The target was a bacterial metallo-beta-lactamase-like C-terminal domain-containing protein.

Target sequence: MLPSHGLPFMGLHTRIDDLKAHHAERLDKTLQACAQPATAVQVLKVLFTRPLDAHQLGFATGETLAHLHHLMKLGRVVRTLEEDGVWRYRRA

Starting nanobody, numbered sequentially along the chain: EVQLVESGGGLVQPGRSLTLSCAASGFALRQYDTGWYRQAPGKQRELVAAIVIEEIVYADSVKGRFTISRDNAKNSIYLQMNSLRPEDTALYYCAAHSSITYEMYWGQGTQVTVSS

The two are predicted to dock like this:
């Protein structure tokens, strides 16, 4: 691990390590949020606990879906399309 | 200095194509969530397409017509816009977002006008 100097452009290795740790934490929280069937919006609210403006919400939605889809690829989460037309995600 | 610079906008007829480019300097785009937003006159800025981690997200109104991509070597993202409609007329912005700090970085915008 090779930390760099300077803000806001801290070292490439430090930023990559921070991102990996952040996403690993988010994956754990996503899996926990799916202990009961949950919509993507419900998972998003677990992952992002402070108010988001409309522009941030777009990226937050993308991150939530990325984690859900990653866990599905790993076989840890499954989803069903329920009668209300809404996908619900739960632990496999 | 952190900058995002868009280019490639213009006036085109409905049904035609454009490619928008966004070059970043002062930071590496691959370390950020990145995307394209647009703002039509009198409307709020809305997400068009984003690359988030390994996920690509599109607004419903552009799915199947627009493609976002990233070239890490050129530190750039692109928006290929096919089958353009008058409703796509807007100022298009490149954006970068830190998933850690939630900070947003914006370009100046490039105008796309789709008209007969």
């Amino acid at each position: 691990m090779l930390p760099s100097h300077g803000l806001p452009f801290m070292g490439l290795h430090t930023r990559i390590d921070d991102l990996k740790a952040h996403h690993a934490e988010r994956l754990d929280k996503t899996l926990q949020a799916c202990a009961q069937p949950a919509t993507a919006v419900q998972v998003l609210k677990v992952l992002f606990t402070r108010p988001l403006d409309a522009h941030q919400l777009g990226f937050a939605t993308g991150e939530t879906l990325a984690h859900l889809h990653h866990l599905m690829k790993l076989g840890r989460v499954v989803r069903t399309l329920e009668e209300d037309g809404v996908w619900r995600y739960r632990r496999a | 200095e952190v900058q995002l610079v868009e280019s490639g906008g213009g006036l085109v007829q409905p049904g035609r194509s454009l490619t928008l480019s966004c070059a970043a300097s002062g930071f590496a785009l691959r370390q950020y969530d990145t995307g394209w937003y647009r703002q039509a006159p009198g409307k709020q800025r809305e997400l068009v397409a984003a690359i988030v981690i390994e996920e690509i997200v599109y607004a419903d109104s552009v799915k199947g017509r627009f493609t976002i991509s990233r070239d890490n070597a050129k530190n750039s993202i692109y928006l290929q816009m096919n089958s353009l409609r008058p409703e796509d007329t807007a100022l298009y912005y490149c954006a970068a977002h830190s998933s850690i700090t939630y900070e947003m970085y914006w370009g100046q915008g490039t105008q796309v006008t789709v008209s007969s």

Every structure and binding outcome here was predicted by computation, and nothing was measured.

## Mutant 1: Val52Gln

Binder Val52, in CDR2, rested against target Phe59, Gly62 and Glu63. With glutamine there, the nanobody was predicted to bind worse, so the starting design remained the incumbent, the best so far. No reliable pose emerged, but a longer, polar side chain may suit this helix surface poorly.

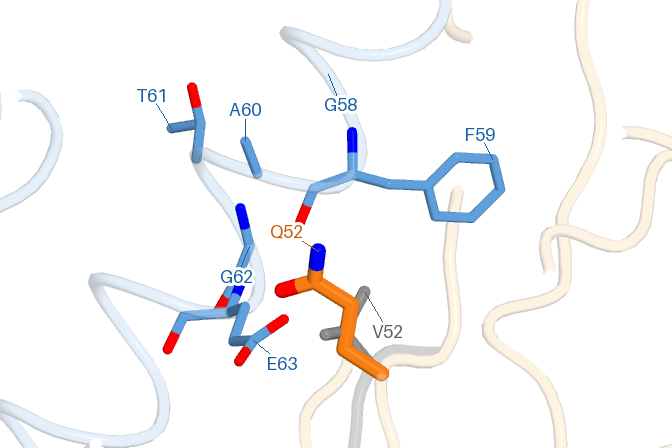
Val52Gln overlaid on the earlier pose near target Phe59, Gly62 and Glu63, with the old side chain gray, the new one orange and target residues blue. Only one of the repeated predictions is pictured each time, with dashes for its possible hydrogen bonds; some don't hold up in repeat predictions, and the text doesn't count them.

## Mutant 2: Tyr32Asp

Aspartate replaced CDR1 Tyr32, which only grazed target Arg15. The predicted effect was strongly negative. The complex could not be modelled with confidence; perhaps the ring supported the loop in a way that a charge complementary to arginine could not.

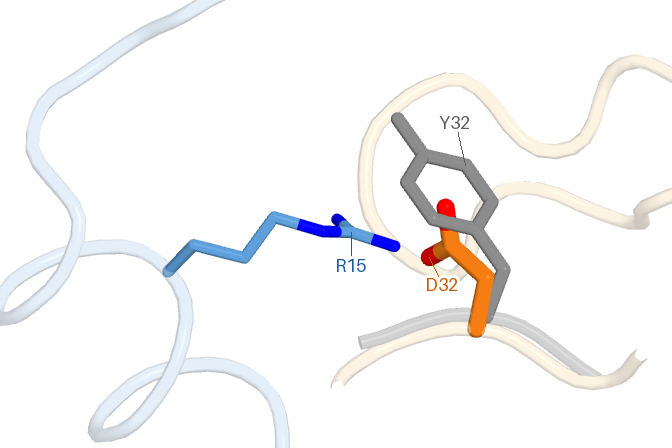
Tyr32Asp overlaid on the earlier pose beside target Arg15.

## Mutant 3: Gln31Thr

Gln31 in CDR1 lay against target Arg15 and hydrogen-bonded to it through the binder backbone. With threonine the modelled interface improved, and this mutant became the incumbent. Thr31 kept both interactions, added a hydrogen bond to Arg15 and touched target Leu19. Its compact pairing of hydroxyl and methyl groups probably suited these neighbouring charged and nonpolar residues.

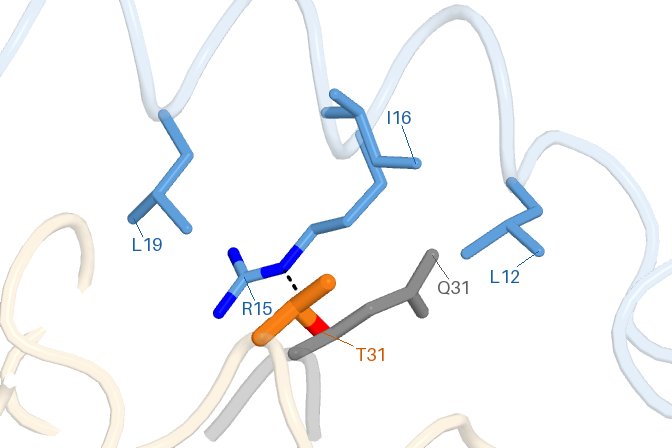
Gln31Thr with target Leu12, Arg15, Ile16 and Leu19.

## Mutant 4: Tyr102Phe

This edit removed the hydroxyl of CDR3 Tyr102, a residue that hydrogen-bonded to target Arg26 and contacted target Phe48, Arg50 and Leu52. Predicted binding was essentially unchanged, and the edit was not kept. Phe102 lost Arg26 and Leu52 but retained the other packing and its backbone hydrogen bond to target Gln56, suggesting that the hydroxyl was dispensable.

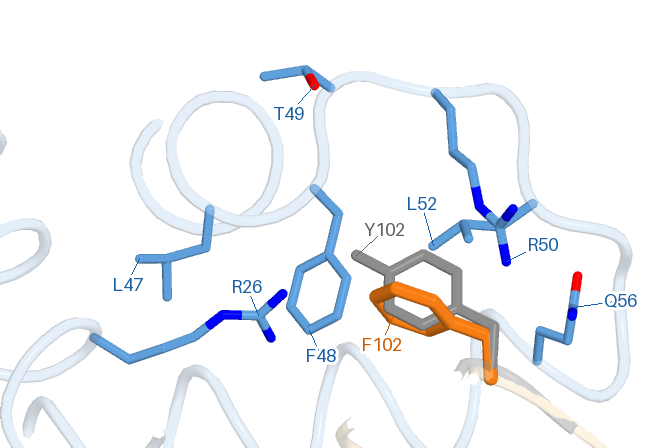
Tyr102Phe among target Arg26, Phe48, Arg50, Leu52 and Gln56.

## Mutant 5: Val52Ile

Binder Val52, lying over target Phe59, Gly62 and Glu63, was lengthened to isoleucine. The mutant was level with the incumbent by the score, so valine stayed. Ile52 met the same residues, and its extra carbon apparently fitted without adding much.

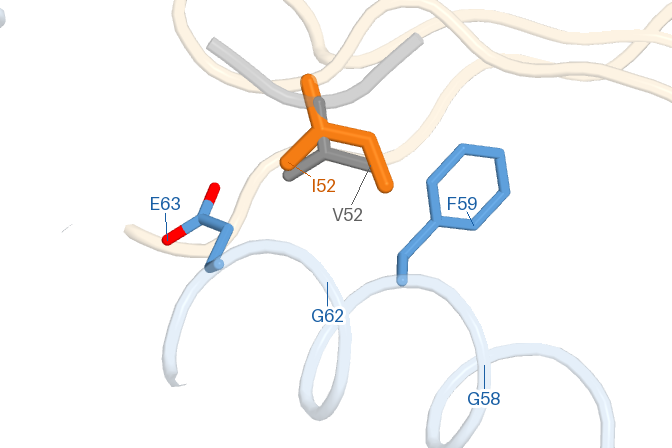
Val52Ile against target Gly58, Phe59, Gly62 and Glu63.

## Mutant 6: Val52Leu

Leucine next replaced binder Val52 over the same target patch. This mutant was far inferior by the score and had no dependable pose. Valine and isoleucine branch at the beta carbon, whereas leucine and glutamine do not, so shape probably mattered here beyond hydrophobicity alone.

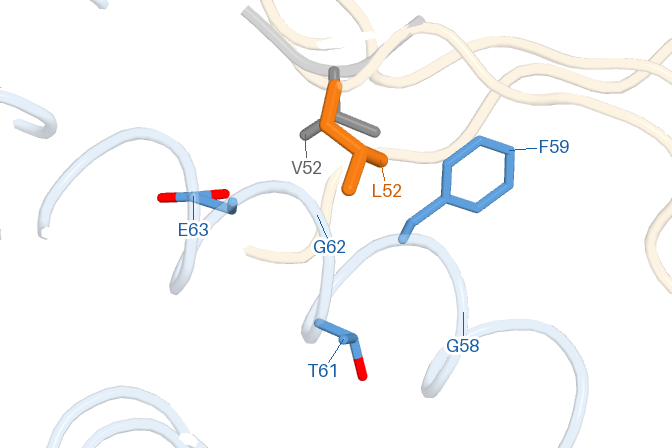
Val52Leu overlaid on the earlier pose near target Phe59, Gly62 and Glu63.

## Mutant 7: Asp33Tyr

CDR1 Asp33 touched target Phe59 and sat near the like charge of target Glu63. Changing it to tyrosine was expected to hurt greatly, and the incumbent stood. No trustworthy pose was available to show why. The edit removed a possible repulsion, but the large ring may not have fitted among its existing neighbours.

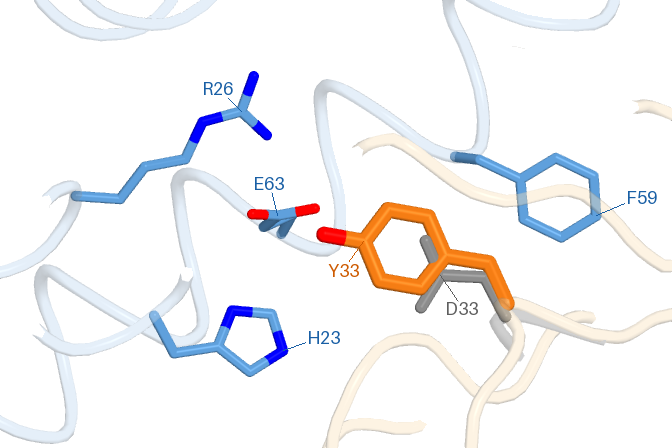
Asp33Tyr overlaid on the earlier pose with target His23, Arg26, Phe59 and Glu63.

## Mutant 8: Val57Phe

Val57 in CDR2, which scarcely reached target Gly62, became phenylalanine. The mutant was predicted to bind better and took over as incumbent, carrying Thr31 and Phe57. The ring lay against target Gly62 and Leu65. Glycine leaves a helix surface open, and the larger side chain probably covered area that valine could not.

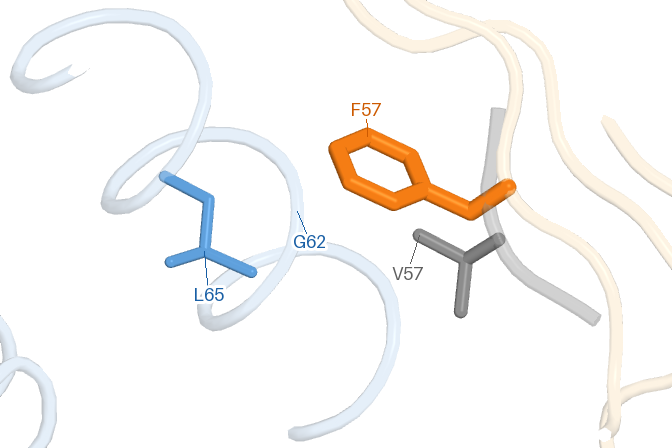
Val57Phe beside target Gly62 and Leu65.

## Mutant 9: Ile53Arg and Glu55Arg

Two CDR2 residues became arginine. Ile53 had contacted target His23, Glu63 and Ala66, while Glu55 had touched target Ala66 and hydrogen-bonded to target His69. The modelled interface deteriorated, and both edits were dropped. Arg53 formed hydrogen bonds to target His23 and His67, but Arg55 lacked the bond to His69. That loss, or the cost of confining two flexible cations, may have outweighed the gains; neither edit could be blamed alone.

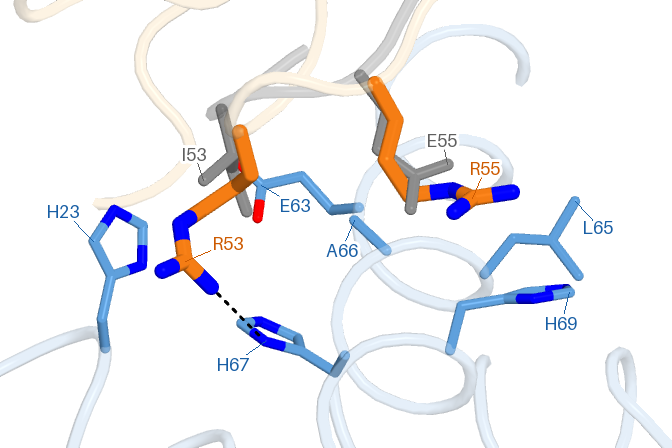
Ile53Arg and Glu55Arg with target His23, Glu63, Ala66, His67 and His69.

## Mutant 10: Tyr32Phe and Tyr102Phe

Phenylalanine replaced both binder Tyr32, now resting on target Arg15, and binder Tyr102, the partner of target Arg26. The predicted effect was neutral, and the tyrosines stayed. Phe32 made no consistent target contact, while Phe102 kept its packing without the Arg26 bond. Set beside Tyr32Asp, this suggested that position 32 needed its ring more than its hydroxyl.

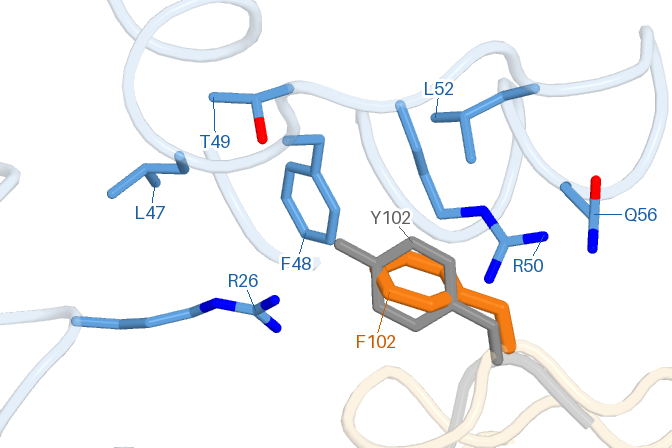
Tyr102Phe, one edit of the pair, with target Arg26, Phe48, Arg50 and Leu52.

## Mutant 11: Glu55Tyr

Binder Glu55, which lay on target Ala66 and hydrogen-bonded to target His69, was changed to tyrosine. The result was inferior by the score. Tyr55 still touched Ala66 but traded His69 for hydrogen bonds with target His70. Both mutants lacking Glu55 had lost the His69 bond, so the carboxylate's pairing with that histidine was plausibly worth more than the substitutes.

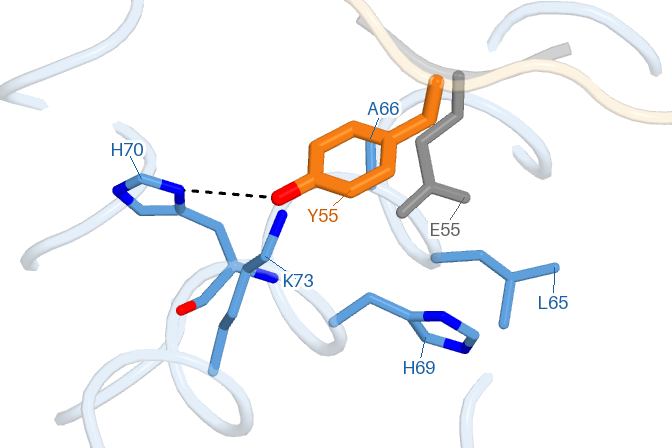
Glu55Tyr near target Ala66, His69 and His70.

## Mutant 12: Gly35Leu

Gly35, at the end of CDR1, made only glancing contact with target Phe59. With leucine there, the modelled interface deteriorated sharply. Leu35 did pack against Phe59, but the pose shifted, separating binder Asp33 from that ring and binder Tyr32 from target Arg15. The space beside glycine was probably needed to seat Phe59.

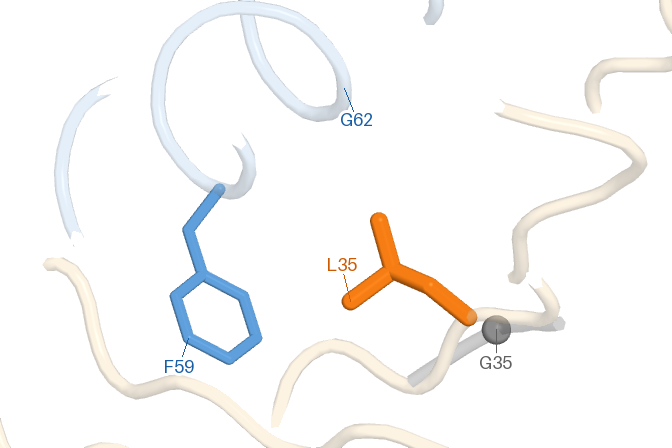
Gly35Leu with target Phe59 and Gly62, the old binder overlaid on the new pose.

## Mutant 13: Gly35Asp and Met104Gly

Binder Gly35, at the edge of target Phe59, became aspartate, while CDR3 Met104, which contacted target His55 and Phe59, became glycine. The pair was predicted to bind far worse and yielded no convincing pose. A charge beside the aromatic ring and the loss of methionine's packing were both plausible causes, but they could not be separated.

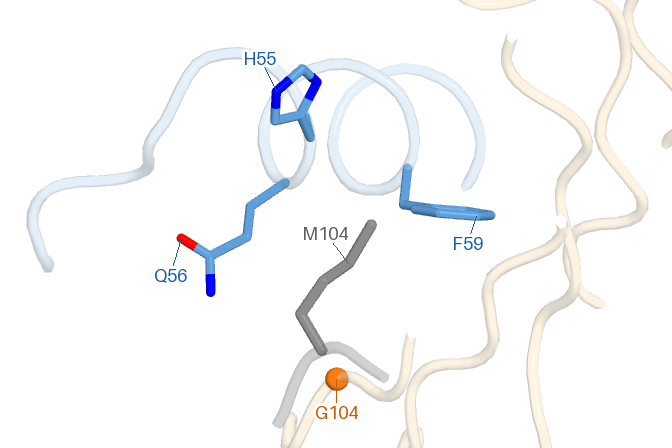
Met104Gly, one edit of the pair, overlaid on the earlier pose near target His55, Gln56 and Phe59.

## Mutant 14: Ile100Phe and Met104Leu

In CDR3, phenylalanine replaced Ile100, which touched target Leu19 and His22, and leucine replaced Met104, next to target His55 and Phe59. The mutant roughly tied with the incumbent by the score and was set aside. Phe100 met target Asp18 and His22, while Leu104 only brushed the target. Either both edits were tolerated or their effects cancelled.

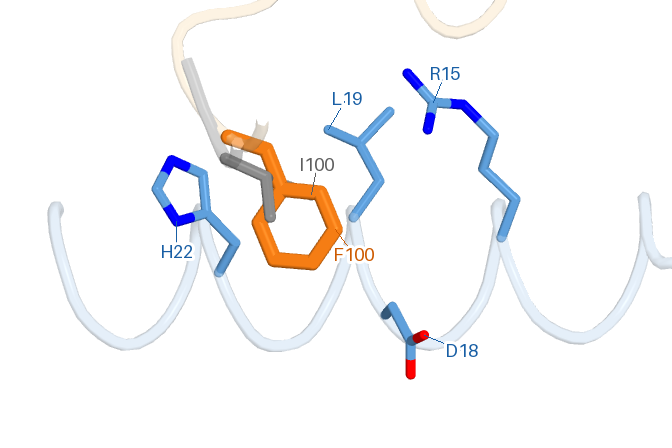
Ile100Phe, one edit of the pair, with target Arg15, Asp18, Leu19 and His22.

## Mutant 15: Thr34Tyr

CDR1 Thr34, in marginal contact with target Phe59, became tyrosine. The edit was expected to hurt severely. Tyr34 engaged Phe59 no more closely, and binder Thr31 and Tyr32 lost interactions with target Arg15. Its own contacts did not explain the result; this position usually points into the nanobody core, where extra bulk could distort the loop.

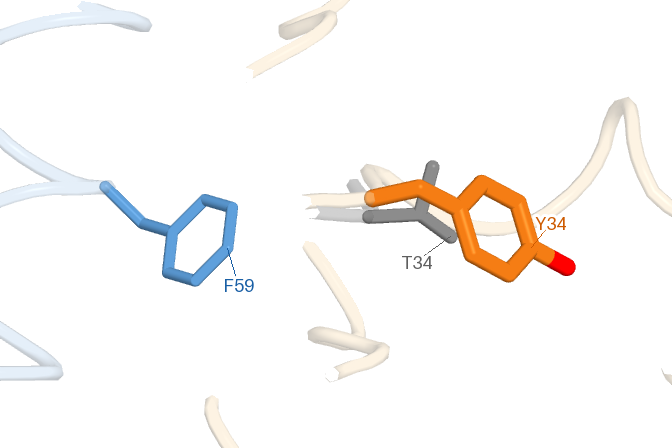
Thr34Tyr near target Phe59.

## Mutant 16: Ile100Arg

Arginine replaced binder Ile100, which lay against target Leu19 and His22. Predicted binding hardly moved, and isoleucine was retained. Arg100 kept only the His22 contact, suggesting a tolerant, partly exposed site. The same CDR1 interactions with target Arg15 vanished as in Thr34Tyr, so their loss alone was unlikely to explain that mutant's decline.

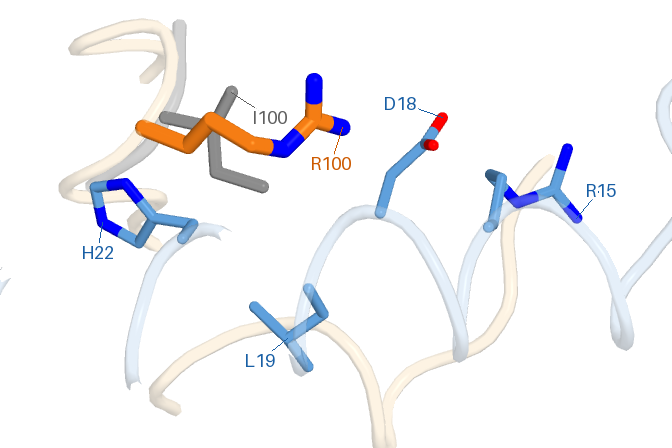
Ile100Arg with target Arg15, Asp18, Leu19 and His22.

## Mutant 17: Asp33Tyr and His97Thr

Binder Asp33, against target Phe59 and Glu63, became tyrosine, and CDR3 His97, against target Gln56 and Phe59, became threonine. Together their predicted effect was positive, and both entered the incumbent. Tyr33 touched Phe59 and hydrogen-bonded to Glu63, replacing a like-charge encounter, while Thr97 kept contact with Phe59.

Asp33Tyr alone had been far inferior by the score, so the smaller residue at binder position 97 may have made room for the ring. This remained an inference, because His97Thr was never tried alone and the binder had since acquired Phe57.

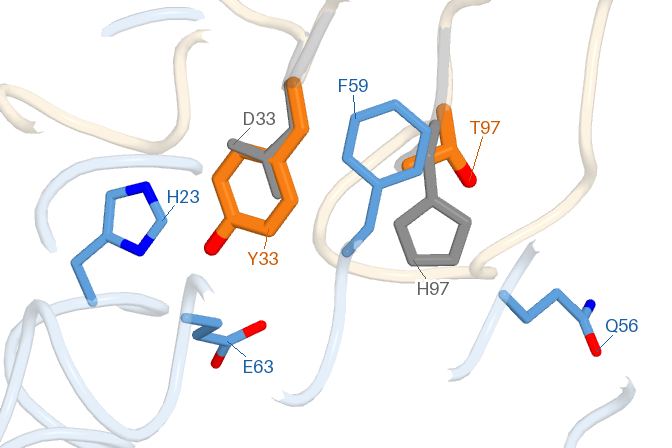
Asp33Tyr and His97Thr with target His23, Gln56, Phe59 and Glu63.

## What the predictions favored

The best design overall carried Gln31Thr, Asp33Tyr, Val57Phe and His97Thr. It was far superior to the start by the score, and its interface was modelled with moderate confidence.

Final sequence: EVQLVESGGGLVQPGRSLTLSCAASGFALRTYYTGWYRQAPGKQRELVAAIVIEEIFYADSVKGRFTISRDNAKNSIYLQMNSLRPEDTALYYCAATSSITYEMYWGQGTQVTVSS

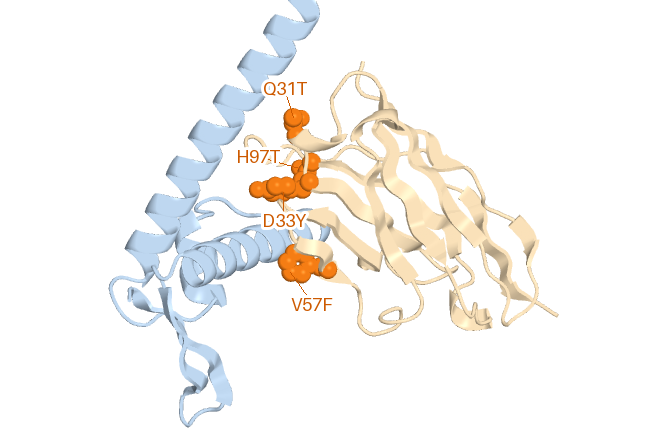
The final complex, with the target pale blue, the binder pale orange and side chains that differ from the start as orange spheres.

The modelled interface centred on target Phe59, surrounded by binder Tyr33, Tyr37, Ala50, Ala95, Thr97, Tyr102 and Met104, while framework Tyr37, Arg45 and Trp106 met target His55. Around this centre, the predictions favored threonine at binder position 31 for target Arg15 and Leu19, an aromatic ring at 57 for target Gly62 and Leu65, and glutamate at 55 for target His69. Tyrosine at 33, bonding to target Glu63, was favored only when paired with threonine at 97.

Elsewhere in the binder, they favored a beta-branched hydrophobic residue at 52, accepted tyrosine or phenylalanine at 32 and 102, and allowed variety at 100. They argued against leucine or glutamine at 52, aspartate at 32, paired arginines at 53 and 55, a bulky ring at 34, and filling the space that Gly35 left beside target Phe59.